# Tuning an antibody Fv against a HicB family antitoxin

The target is a toxin-antitoxin system HicB family antitoxin from Acidobacteriota, or possibly one domain of it.

Target sequence: MEYKGFNAKVEYSADDEVFWGRLLGVDDIVTFEGKSVRELKRSMKDSVEFYLDICSRAGQEPRKKFSGKLLLRLTPELHAEIAKAAEASGQSINEWSKRVFQQAVKG

Starting antibody Fv, numbered sequentially along each chain: VH: QVQLVQSGAEVKKPGASVKVSCKASGYAALLLNIHWVRQAPGQGLEWMGRITMYDGRTKYAPRLQDRVTMTRDTSTSTVYMELSSLRSEDTAVYYCASYWRHQFYWGQGTTVTVSS VL: DVVMTQSPLSLPVTLGQPASISCKSSQSLVGGFGYSILNWFQQRPGQSPRRLIYQISNRAPGVPDRFSGSGSGTDFTLKISRVEAEDVGVYYCLQVSYFSMLFGQGTRLEIK

Predicted starting complex, target first:
Amino acid sequence: MEYKGFNAKVEYSADDEVFWGRLLGVDDIVTFEGKSVRELKRSMKDSVEFYLDICSRAGQEPRKKFSGKLLLRLTPELHAEIAKAAEASGQSINEWSKRVFQQAVKG
Amino acid sequence: QVQLVQSGAEVKKPGASVKVSCKASGYAALLLNIHWVRQAPGQGLEWMGRITMYDGRTKYAPRLQDRVTMTRDTSTSTVYMELSSLRSEDTAVYYCASYWRHQFYWGQGTTVTVSS
Amino acid sequence: DVVMTQSPLSLPVTLGQPASISCKSSQSLVGGFGYSILNWFQQRPGQSPRRLIYQISNRAPGVPDRFSGSGSGTDFTLKISRVEAEDVGVYYCLQVSYFSMLFGQGTRLEIK
């Protein structure tokens, strides 16, 4: 689901008999729900509009910003395997890992 | 950031009702889900329900759903929890709480005493 | 639905000795849109709960490094490397979802 450049992930709750969603790519938790696709879409629209209004009034950027820096916590064993793989290919761990991540996000 | 301030202590008789308020402040107050949690003397925490400030949607704990009602006033960013048909077992400290940007915010607690 | 179970429920510890508290969930806590993952809270006598650990292993601001969290899947642990007098209180594991807060029964830490 998408509205004004925001994407959302949607789940169904059997216990509550309702669809619910959460905005992706934002630092805040913005949720919405509906018992039908139509209700869910309207609720998403209302929640995005409300979030944009809140952010504007507070001087907050509504979209998540990314520095390009990523810190990972790995097991020592996995870290050693990555280091070996990078060395074998003549790359730094960073270069090797970027290539792997690029392939993974391509699908 | 987010601050939750609750109404003062209450003393009630069995069969009465109590209404506790929780005022949210901060830029994100209207985006919050406000949960109500109580703690009887010497006991653990019991989740009572939650209300979404923005649109007033609620979910209640099954044990309490027949006796608890939550409402909100967006103009003051305040939620209310009303518990009816009070019993001595309802004597507890009542907290409002919220989760926002990886932070938990708790109100200061409201002591409700139910005695004859 | 998901049930959080702590052990032990009572934990008497000698000052300066380590303490360990287990929390188990009836279902995996991974996923759920990356909502609240397992947190650990401390409640000192007469106070509101205070967060110690968020997202399984990250210490909240102002929390001493003697506190650490670990775990994955359904099994989680809070450790205190050296218990101090100020650590007396009840410790809870907690997860928040869109619909509810889920917490364990609490572990009462006391000094022997």
């Amino acid at each position: 689901m998408e509205y004004k450049g925001f994407n959302a992930k949607v789940e169904y709750s059997a216990d509550d008999e309702v669809f619910w969603g959460r905005l992706l790519g934002v630092d805040d938790i913005v949720t919405f729900e509906g018992k039908s696709v139509r209700e869910l879409k309207r609720s998403m629209k209302d929640s995005v509009e409300f979030y944009l209004d809140i952010c504007s009034r507070a001087g907050q950027e509504p979209r998540k910003k990314f520095s390009g820096k990523l810190l990972l916590r790995l097991t020592p064993e996995l870290h050693a395997e990555i280091a070996k793989a990078a060395e074998a290919s003549g790359q730094s761990i960073n270069e090797w890992s970027k290539r792997v991540f690029q392939q993974a996000v391509k699908g | 950031q987010v601050q939750l301030v609750q109404s003062g202590a209450e003393v009630k008789k069995p069969g009465a009702s109590v209404k506790v308020s929780c005022k949210a402040s901060g830029y994100a107050a209207l985006l919050l889900n406000i949960h109500w949690v109580r703690q009887a003397p010497g006991q653990g925490l019991e989740w009572m329900g939650r209300i979404t400030m923005y649109d007033g949607r609620t979910k209640y704990a099954p044990r309490l759903q027949d006796r608890v009602t939550m409402t909100r006033d967006t103009s003051t960013s305040t939620v209310y929890m009303e518990l009816s048909s009070l019993r001595s077992e309802d004597t507890a400290v009542y907290y409002c709480a919220s989760y926002w940007r990886h932070q938990f915010y708790w109100g200061q607690g409201t002591t409700v005493t139910v005695s004859s | 639905d998901v049930v959080m179970t702590q052990s032990p429920l009572s934990l008497p510890v000698t000052l300066g000795q380590p303490a360990s508290i287990s929390c188990k969930s009836s279902q995996s806590l991974v996923g759920g849109f990356g909502y609240s993952i397992l947190n650990w809270f401390q409640q000192r006598p007469g106070q509101s709960p205070r967060r110690l650990i968020y997202q399984i292993s990250n210490r909240a601001p102002g929390v001493p490094d003697r506190f650490s969290g670990s775990g994955s899947g359904t099994d989680f642990t809070l450790k205190i490397s050296r218990v101090e007098a100020e650590d007396v209180g009840v410790y809870y594991c907690l997860q928040v979802s869109y619909f509810s807060m889920l917490f364990g029964q609490g572990t009462r830490l006391e000094i022997k």

All structures and shifts in binding described here are computed predictions, not measurements.

## Trial 1: heavy-chain L30F, light-chain Y98I

Problem: The starting Fv is the first working design. How does it respond to heavy-chain L30F and light-chain Y98I?

Solution: Predicted affinity is lower, so neither change is kept. Originally, heavy-chain Leu30 rests on target Phe50, while light-chain Tyr98 lies against target Trp20, Thr31 and Glu33 and hydrogen-bonds to Glu33. Isoleucine cannot make that bond, but the variant has no reliable structure to confirm a cause.

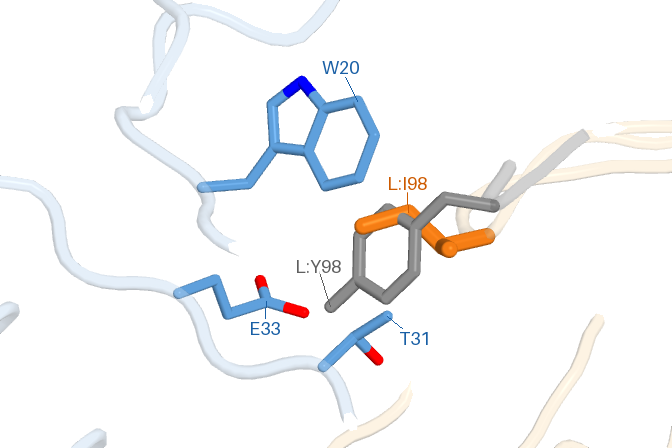
Light-chain Y98I beside target Trp20, Thr31 and Glu33, with the old side chain gray, the new one orange and target residues blue. Throughout, dashed lines are the polar contacts of just the one model drawn; only those that persist from model to model count as bonds in the text.

## Trial 2: heavy-chain R101K, light-chain S100R

Problem: What follows from pairing heavy-chain R101K with light-chain S100R?

Solution: The pair is expected to help and enters the working design. Heavy-chain Lys101 keeps arginine's salt bridge to target Asp28 and adds a hydrogen bond to the Asp27 backbone. Light-chain Arg100 forms a salt bridge to target Asp16, where serine had no lasting contact. Both positive side chains suit these acidic loops, and either could explain the gain.

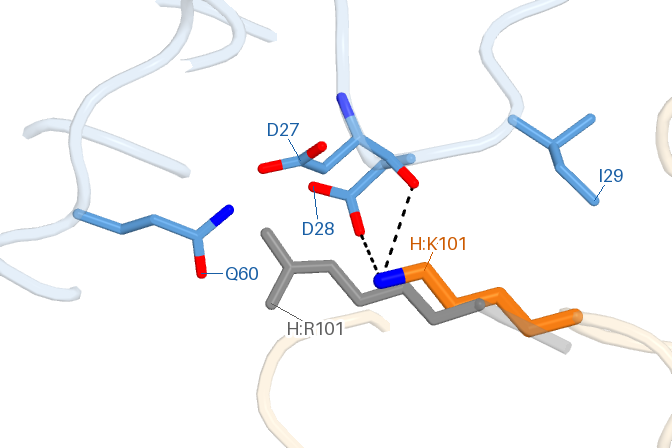
Heavy-chain R101K beside target Asp27, Asp28, Ile29 and Gln60.

## Trial 3: heavy-chain Y27F, light-chain Y98H

Problem: How do different rings fare in heavy-chain Y27F and light-chain Y98H?

Solution: They score below the working design and are dropped. Without its hydroxyl, heavy-chain residue 27 loses the hydrogen bond to target Asp28 and lies against Ala58 and Gln60. Heavy-chain Lys101 also loses its backbone bond. Light-chain His98 still meets target Trp20 and hydrogen-bonds to Thr31 and Glu33, apparently without making up the difference.

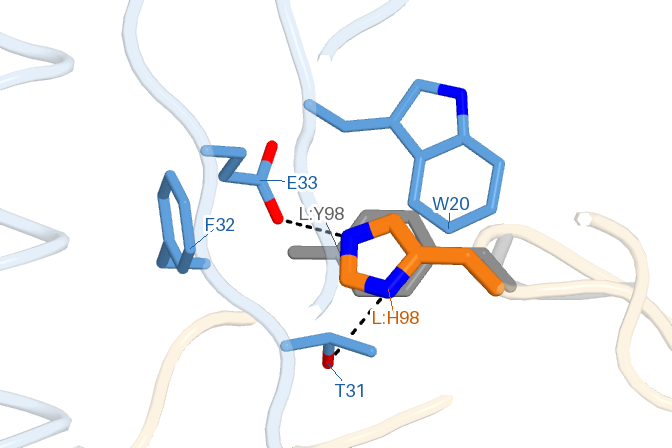
Light-chain Y98H with target Trp20, Thr31 and Glu33.

## Trial 4: heavy-chain D55N, light-chain F99Y

Problem: What happens with heavy-chain D55N and light-chain F99Y?

Solution: The combination is expected to hurt and is set aside. Neither aspartate nor asparagine at heavy-chain position 55 steadily engages the target. Light-chain Phe99 sits against target Ser13, Asp16, Val18 and Trp20; tyrosine hydrogen-bonds to Asp16 but leaves Ser13. Neighbouring light-chain Tyr98 loses its hold on target Glu33, which may outweigh the new bond.

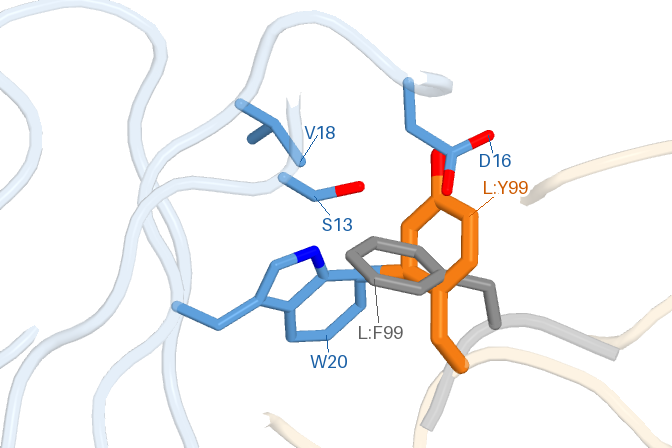
Light-chain F99Y with target Ser13, Asp16, Val18 and Trp20.

## Trial 5: heavy-chain R50V

Problem: What does heavy-chain R50V do alone?

Solution: It lowers predicted affinity, so arginine stays. Heavy-chain Arg50 forms a salt bridge with target Glu33, whereas the short, neutral valine finds no steady partner. Light-chain Tyr98 also stops packing against Glu33. A positive charge beside this glutamate appears valuable.

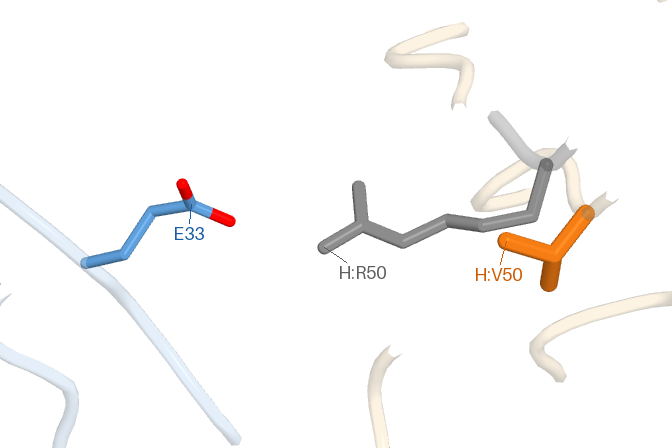
Heavy-chain R50V near target Glu33.

## Trial 6: heavy-chain Y27R and L30K, light-chain Y35I and F99M

Problem: How do heavy-chain Y27R and L30K combine with light-chain Y35I and F99M?

Solution: The variant scores below the working design, which stands. Heavy-chain Arg27 trades tyrosine's hydrogen bond to target Asp28 for a salt bridge, and heavy-chain Lys30 still meets target Phe50. However, light-chain Ile35 and Met99 both lose the packing their aromatic predecessors had with target Trp20, and light-chain Tyr98 loses its hydrogen bond. These losses plausibly dominate.

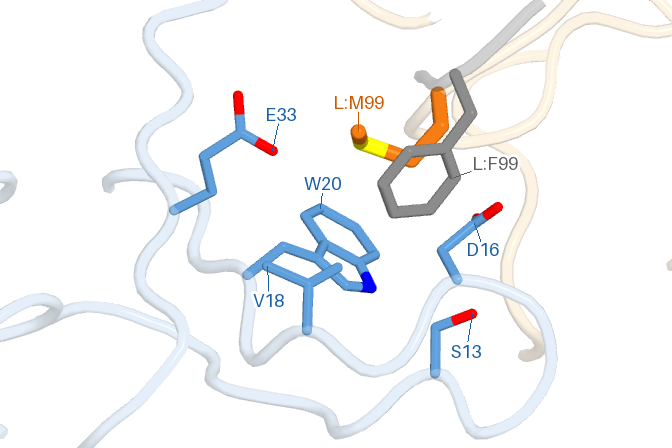
Light-chain F99M near target Asp16, Val18 and Trp20.

## Trial 7: light-chain F99Y

Problem: How does light-chain F99Y fare by itself?

Solution: Predicted affinity is lower, and phenylalanine remains. Tyrosine keeps the contacts with target Asp16, Val18 and Trp20, gives up Ser13 and hydrogen-bonds to Glu33. The contacts do not clearly explain the result; stripping water from the hydroxyl may cost more than its bond returns.

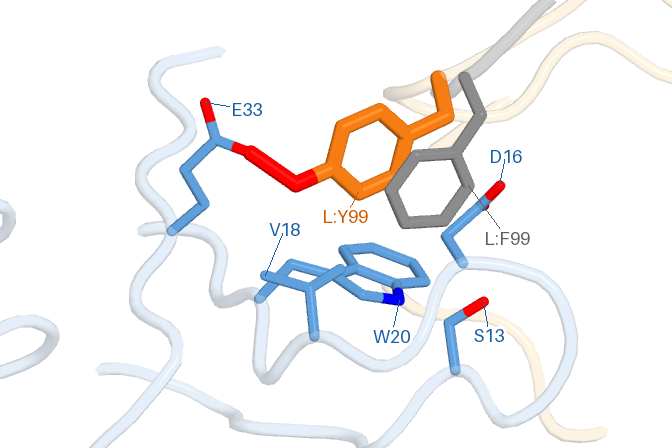
Light-chain F99Y among target Ser13, Asp16, Val18, Trp20 and Glu33.

## Trial 8: light-chain Y35F and Y98F

Problem: What comes of removing hydroxyls through light-chain Y35F and Y98F?

Solution: This is expected to hurt, so both tyrosines stay. Light-chain Phe35 rests on target Trp20 as before. Light-chain Phe98 retains target Trp20 and Thr31 but neither touches nor hydrogen-bonds to Glu33. That makes Y98F the likelier cause, though the trial does not isolate it.

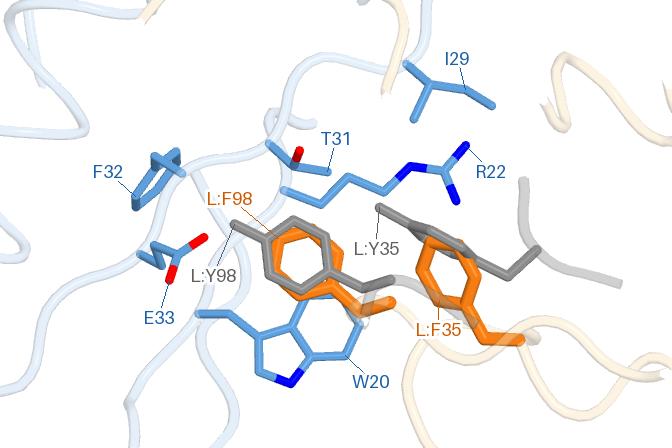
Light-chain Y98F and Y35F around target Trp20, Thr31 and Glu33.

## Trial 9: heavy-chain L31Y, K59P and K101Q, light-chain R100K

Problem: What is the effect of heavy-chain L31Y, K59P and K101Q with light-chain R100K?

Solution: Predicted affinity is far lower, and the set is discarded. In the working design, heavy-chain Leu31 nestles against target Asp28, Tyr51 and Ile54, while the other replaced residues form salt bridges to target Asp16 or Asp28. Lost charge and a bulky tyrosine could both matter, but the variant cannot be placed with confidence.

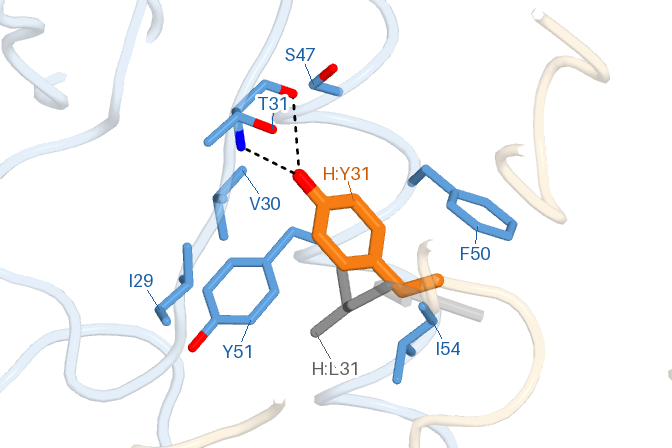
Heavy-chain L31Y near target Phe50, Tyr51 and Ile54.

## Trial 10: heavy-chain K101R, light-chain Y98F

Problem: How does the reversal K101R in the heavy chain fare alongside light-chain Y98F?

Solution: The pair scores below the working design and is not kept. Heavy-chain Arg101 preserves the salt bridge to target Asp28 but lacks lysine's bond to the Asp27 backbone. Light-chain Phe98 holds only target Trp20, losing Thr31 and Glu33. Each change gives up a hydrogen bond, so both may contribute.

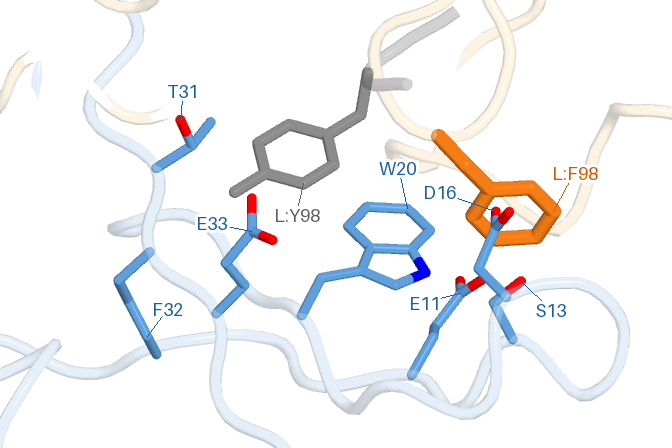
Light-chain Y98F beside target Trp20, Thr31 and Glu33.

## Trial 11: light-chain Y35E, Y98R, F99Y and R100N

Problem: What do light-chain Y35E, Y98R, F99Y and R100N do together?

Solution: They are expected to hurt greatly, and none is adopted. Light-chain Tyr35, Tyr98 and Phe99 normally gather around target Trp20, and light-chain Arg100 pairs with target Asp16. No dependable model of the new complex emerges, but adding charges to that aromatic cluster while removing a salt bridge is a plausible cause.

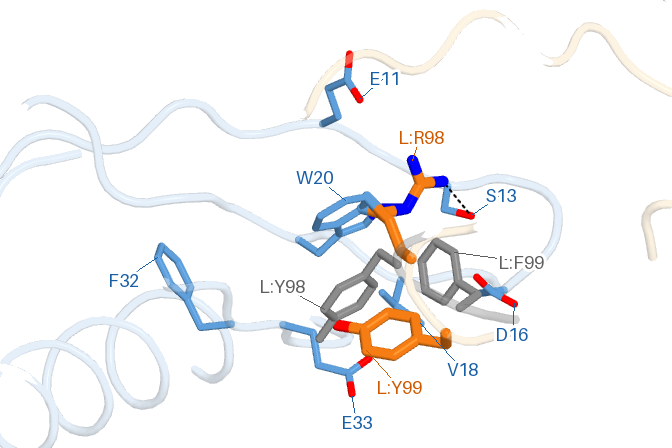
Light-chain F99Y and Y98R near target Asp16, Val18, Trp20 and Glu33.

## Trial 12: heavy-chain L30V and Y54L, light-chain F33D and R100N

Problem: Where do heavy-chain L30V and Y54L with light-chain F33D and R100N lead?

Solution: The variant scores far below the working design and is dropped. Before the changes, heavy-chain Leu30 and Tyr54 cover target Phe50, light-chain Phe33 lies against target Arg22, and light-chain Arg100 bridges to target Asp16. The new contacts are uncertain; smaller side chains probably sacrifice packing, and asparagine cannot form the salt bridge.

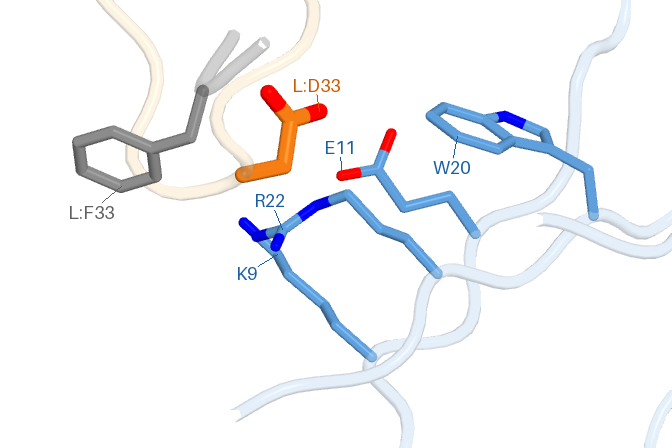
Light-chain F33D with target Lys9, Glu11, Trp20 and Arg22.

## Trial 13: heavy-chain D55Q

Problem: What does heavy-chain D55Q do on its own?

Solution: Predicted affinity is higher, and the change joins the working design. Where aspartate had no stable contact, glutamine hydrogen-bonds to target Ser43 and Ser47 and to the Ser43 backbone. Asparagine made no such bonds in trial 4, suggesting that glutamine's extra length brings the amide within reach of this helix.

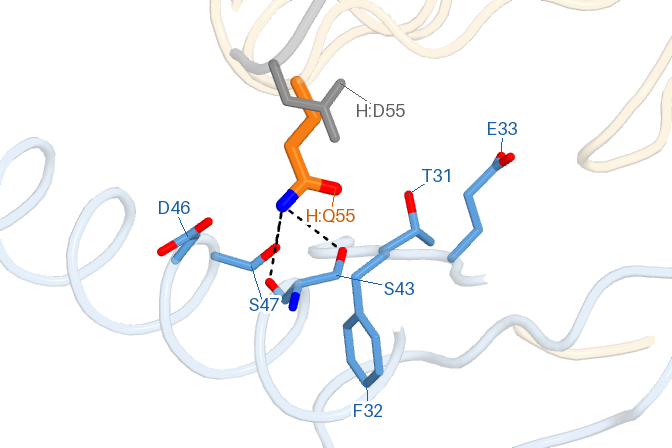
Heavy-chain D55Q beside target Ser43, Asp46 and Ser47.

## Trial 14: heavy-chain R57Q and K101H

Problem: How do heavy-chain R57Q and K101H affect the design?

Solution: They are expected to hurt and are left out. Heavy-chain Gln57 exchanges arginine's salt bridge to target Glu39 for a hydrogen bond to the Glu33 backbone. Heavy-chain His101 only grazes target Asp27, Asp28 and Ile29, losing lysine's salt bridge and backbone bond. Shorter and mostly neutral, histidine seems poorly matched to that acidic loop.

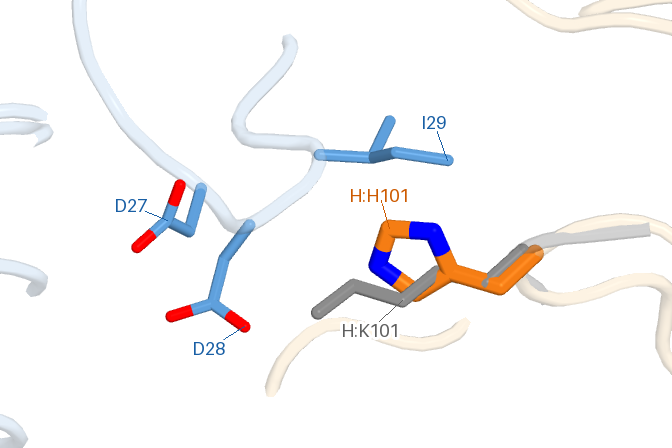
Heavy-chain K101H near target Asp27, Asp28 and Ile29.

## Trial 15: heavy-chain L31I, light-chain Y35F, F99L and R100K

Problem: What results from heavy-chain L31I with light-chain Y35F, F99L and R100K?

Solution: Predicted affinity is much lower, so the working design stands. Heavy-chain residue 31 keeps target Tyr51 and Ile54 but swaps Asp28 for Phe50. Light-chain residue 35 moves from target Trp20 to Arg22, Ile29 and Thr31. Light-chain Leu99 retains only target Asp16, and light-chain Lys100 loses the salt bridge to it. Even conservative changes can remove contacts, and those around Trp20 and Asp16 look the costliest here.

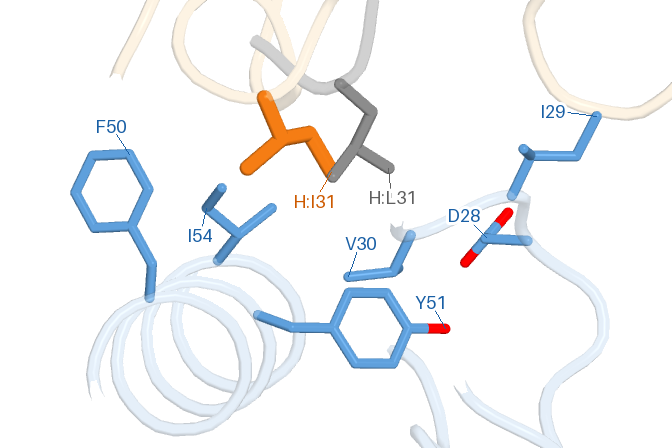
Heavy-chain L31I with target Asp28, Phe50, Tyr51 and Ile54.

## Trial 16: heavy-chain L31Y, Q55L, K59D and W100D

Problem: How does the design take heavy-chain L31Y, Q55L, K59D and W100D?

Solution: It scores far below the working design, and nothing carries forward. Its bound arrangement is unresolved, leaving only chemical inference. Leucine cannot reproduce glutamine's bonds to target Ser43 and Ser47. The aspartates replace partners of target Asp16 and Asp28, inviting repulsion, and tyrosine may crowd target Tyr51 and Ile54.

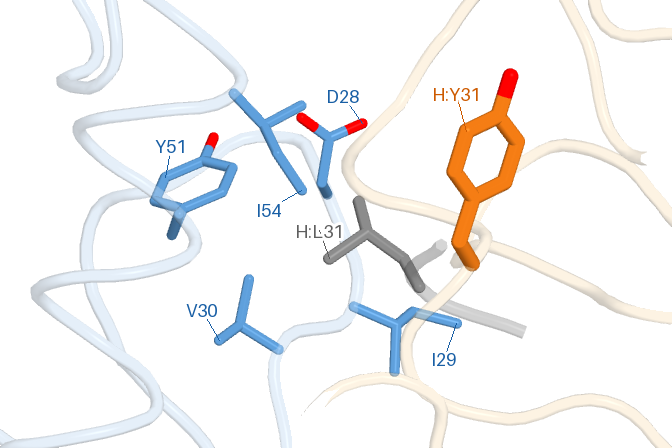
Heavy-chain L31Y beside target Asp28, Tyr51 and Ile54.

## Trial 17: heavy-chain A28N and R57H, light-chain G32S and Y35E

Problem: What comes of heavy-chain A28N and R57H with light-chain G32S and Y35E?

Solution: The variant scores above the working design and replaces it. Heavy-chain Asn28, like alanine, has no steady target partner. Heavy-chain His57 stays against target Glu33 but loses the Glu39 salt bridge. Light-chain Ser32 newly brushes target Lys9 and Glu11, while light-chain Glu35 only skims target Trp20, where tyrosine packed. These contacts do not explain the gain, and no single change can claim it.

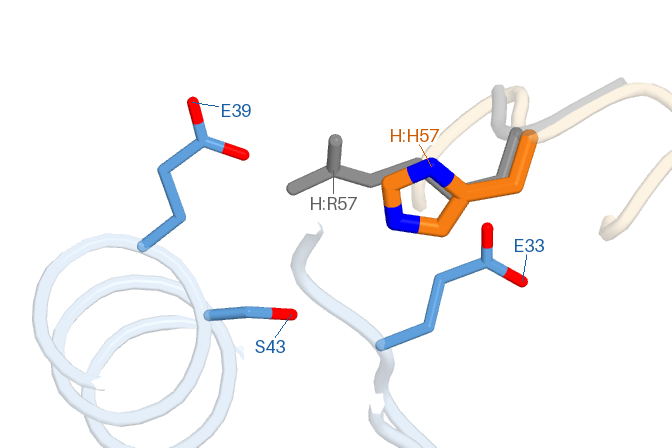
Heavy-chain R57H near target Glu33, Glu39 and Ser43.

## Trial 18: light-chain Y98D

Problem: What is the effect of light-chain Y98D alone?

Solution: It is expected to hurt severely, so tyrosine stays. Aspartate still touches target Trp20 but loses the packing against Thr31 and Glu33 and the hydrogen bond to Glu33. It is probably too short to span this surface, and its charge may repel the glutamate.

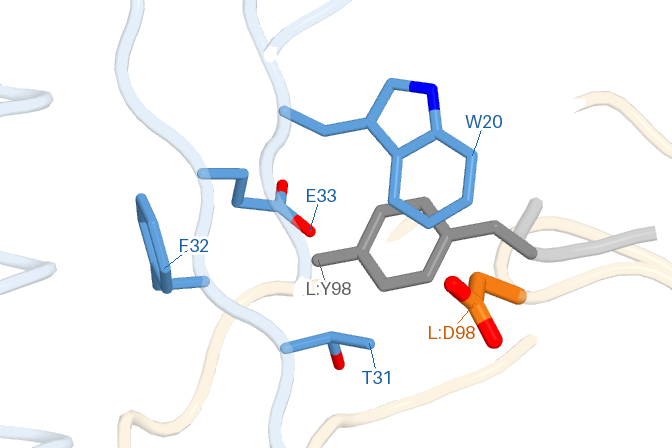
Light-chain Y98D beside target Trp20, Thr31 and Glu33.

## The final design

The best design comes from trial 17, with predicted affinity far higher than at the start and a confidently modelled interface. It carries heavy-chain A28N, D55Q, R57H and R101K, and light-chain G32S, Y35E and S100R.

Final sequence: VH: QVQLVQSGAEVKKPGASVKVSCKASGYNALLLNIHWVRQAPGQGLEWMGRITMYQGHTKYAPRLQDRVTMTRDTSTSTVYMELSSLRSEDTAVYYCASYWKHQFYWGQGTTVTVSS VL: DVVMTQSPLSLPVTLGQPASISCKSSQSLVGSFGESILNWFQQRPGQSPRRLIYQISNRAPGVPDRFSGSGSGTDFTLKISRVEAEDVGVYYCLQVSYFRMLFGQGTRLEIK

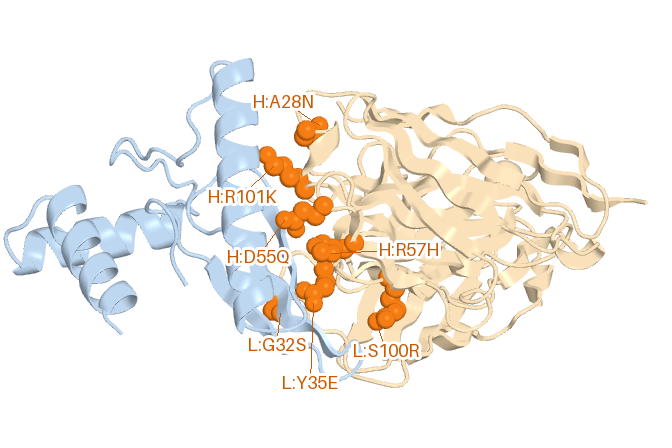
The whole final complex, with the target pale blue, the binder pale orange and side chains that differ from the start as orange spheres.

## What this target wants from a binder

The predictions favor positive side chains facing particular target acids: heavy-chain Arg50 at Glu33, heavy-chain Lys101 at Asp27 and Asp28, and heavy-chain Lys59 and light-chain Arg100 at Asp16. They also favor a long, neutral amide, heavy-chain Gln55, for target Ser43 and Ser47.

Around target Trp20, the preference is for aromatic rings: light-chain Tyr98 with its hydroxyl toward target Glu33, light-chain Phe99 without a hydroxyl, and probably light-chain Phe33. Heavy-chain Leu30, Leu31 and Tyr54 cover the hydrophobic patch of target Phe50, Tyr51 and Ile54, while heavy-chain Tyr27 and Trp100 meet target Asp28, although these heavy-chain positions are tested only in combinations.

Single changes give the clearest predicted warnings: avoid aspartate at light-chain 98, tyrosine at light-chain 99 and valine at heavy-chain 50. Combined changes also argue against removing the ring at light-chain 99, placing acids opposite target Asp16 and Asp28, or replacing several of these anchoring residues at once.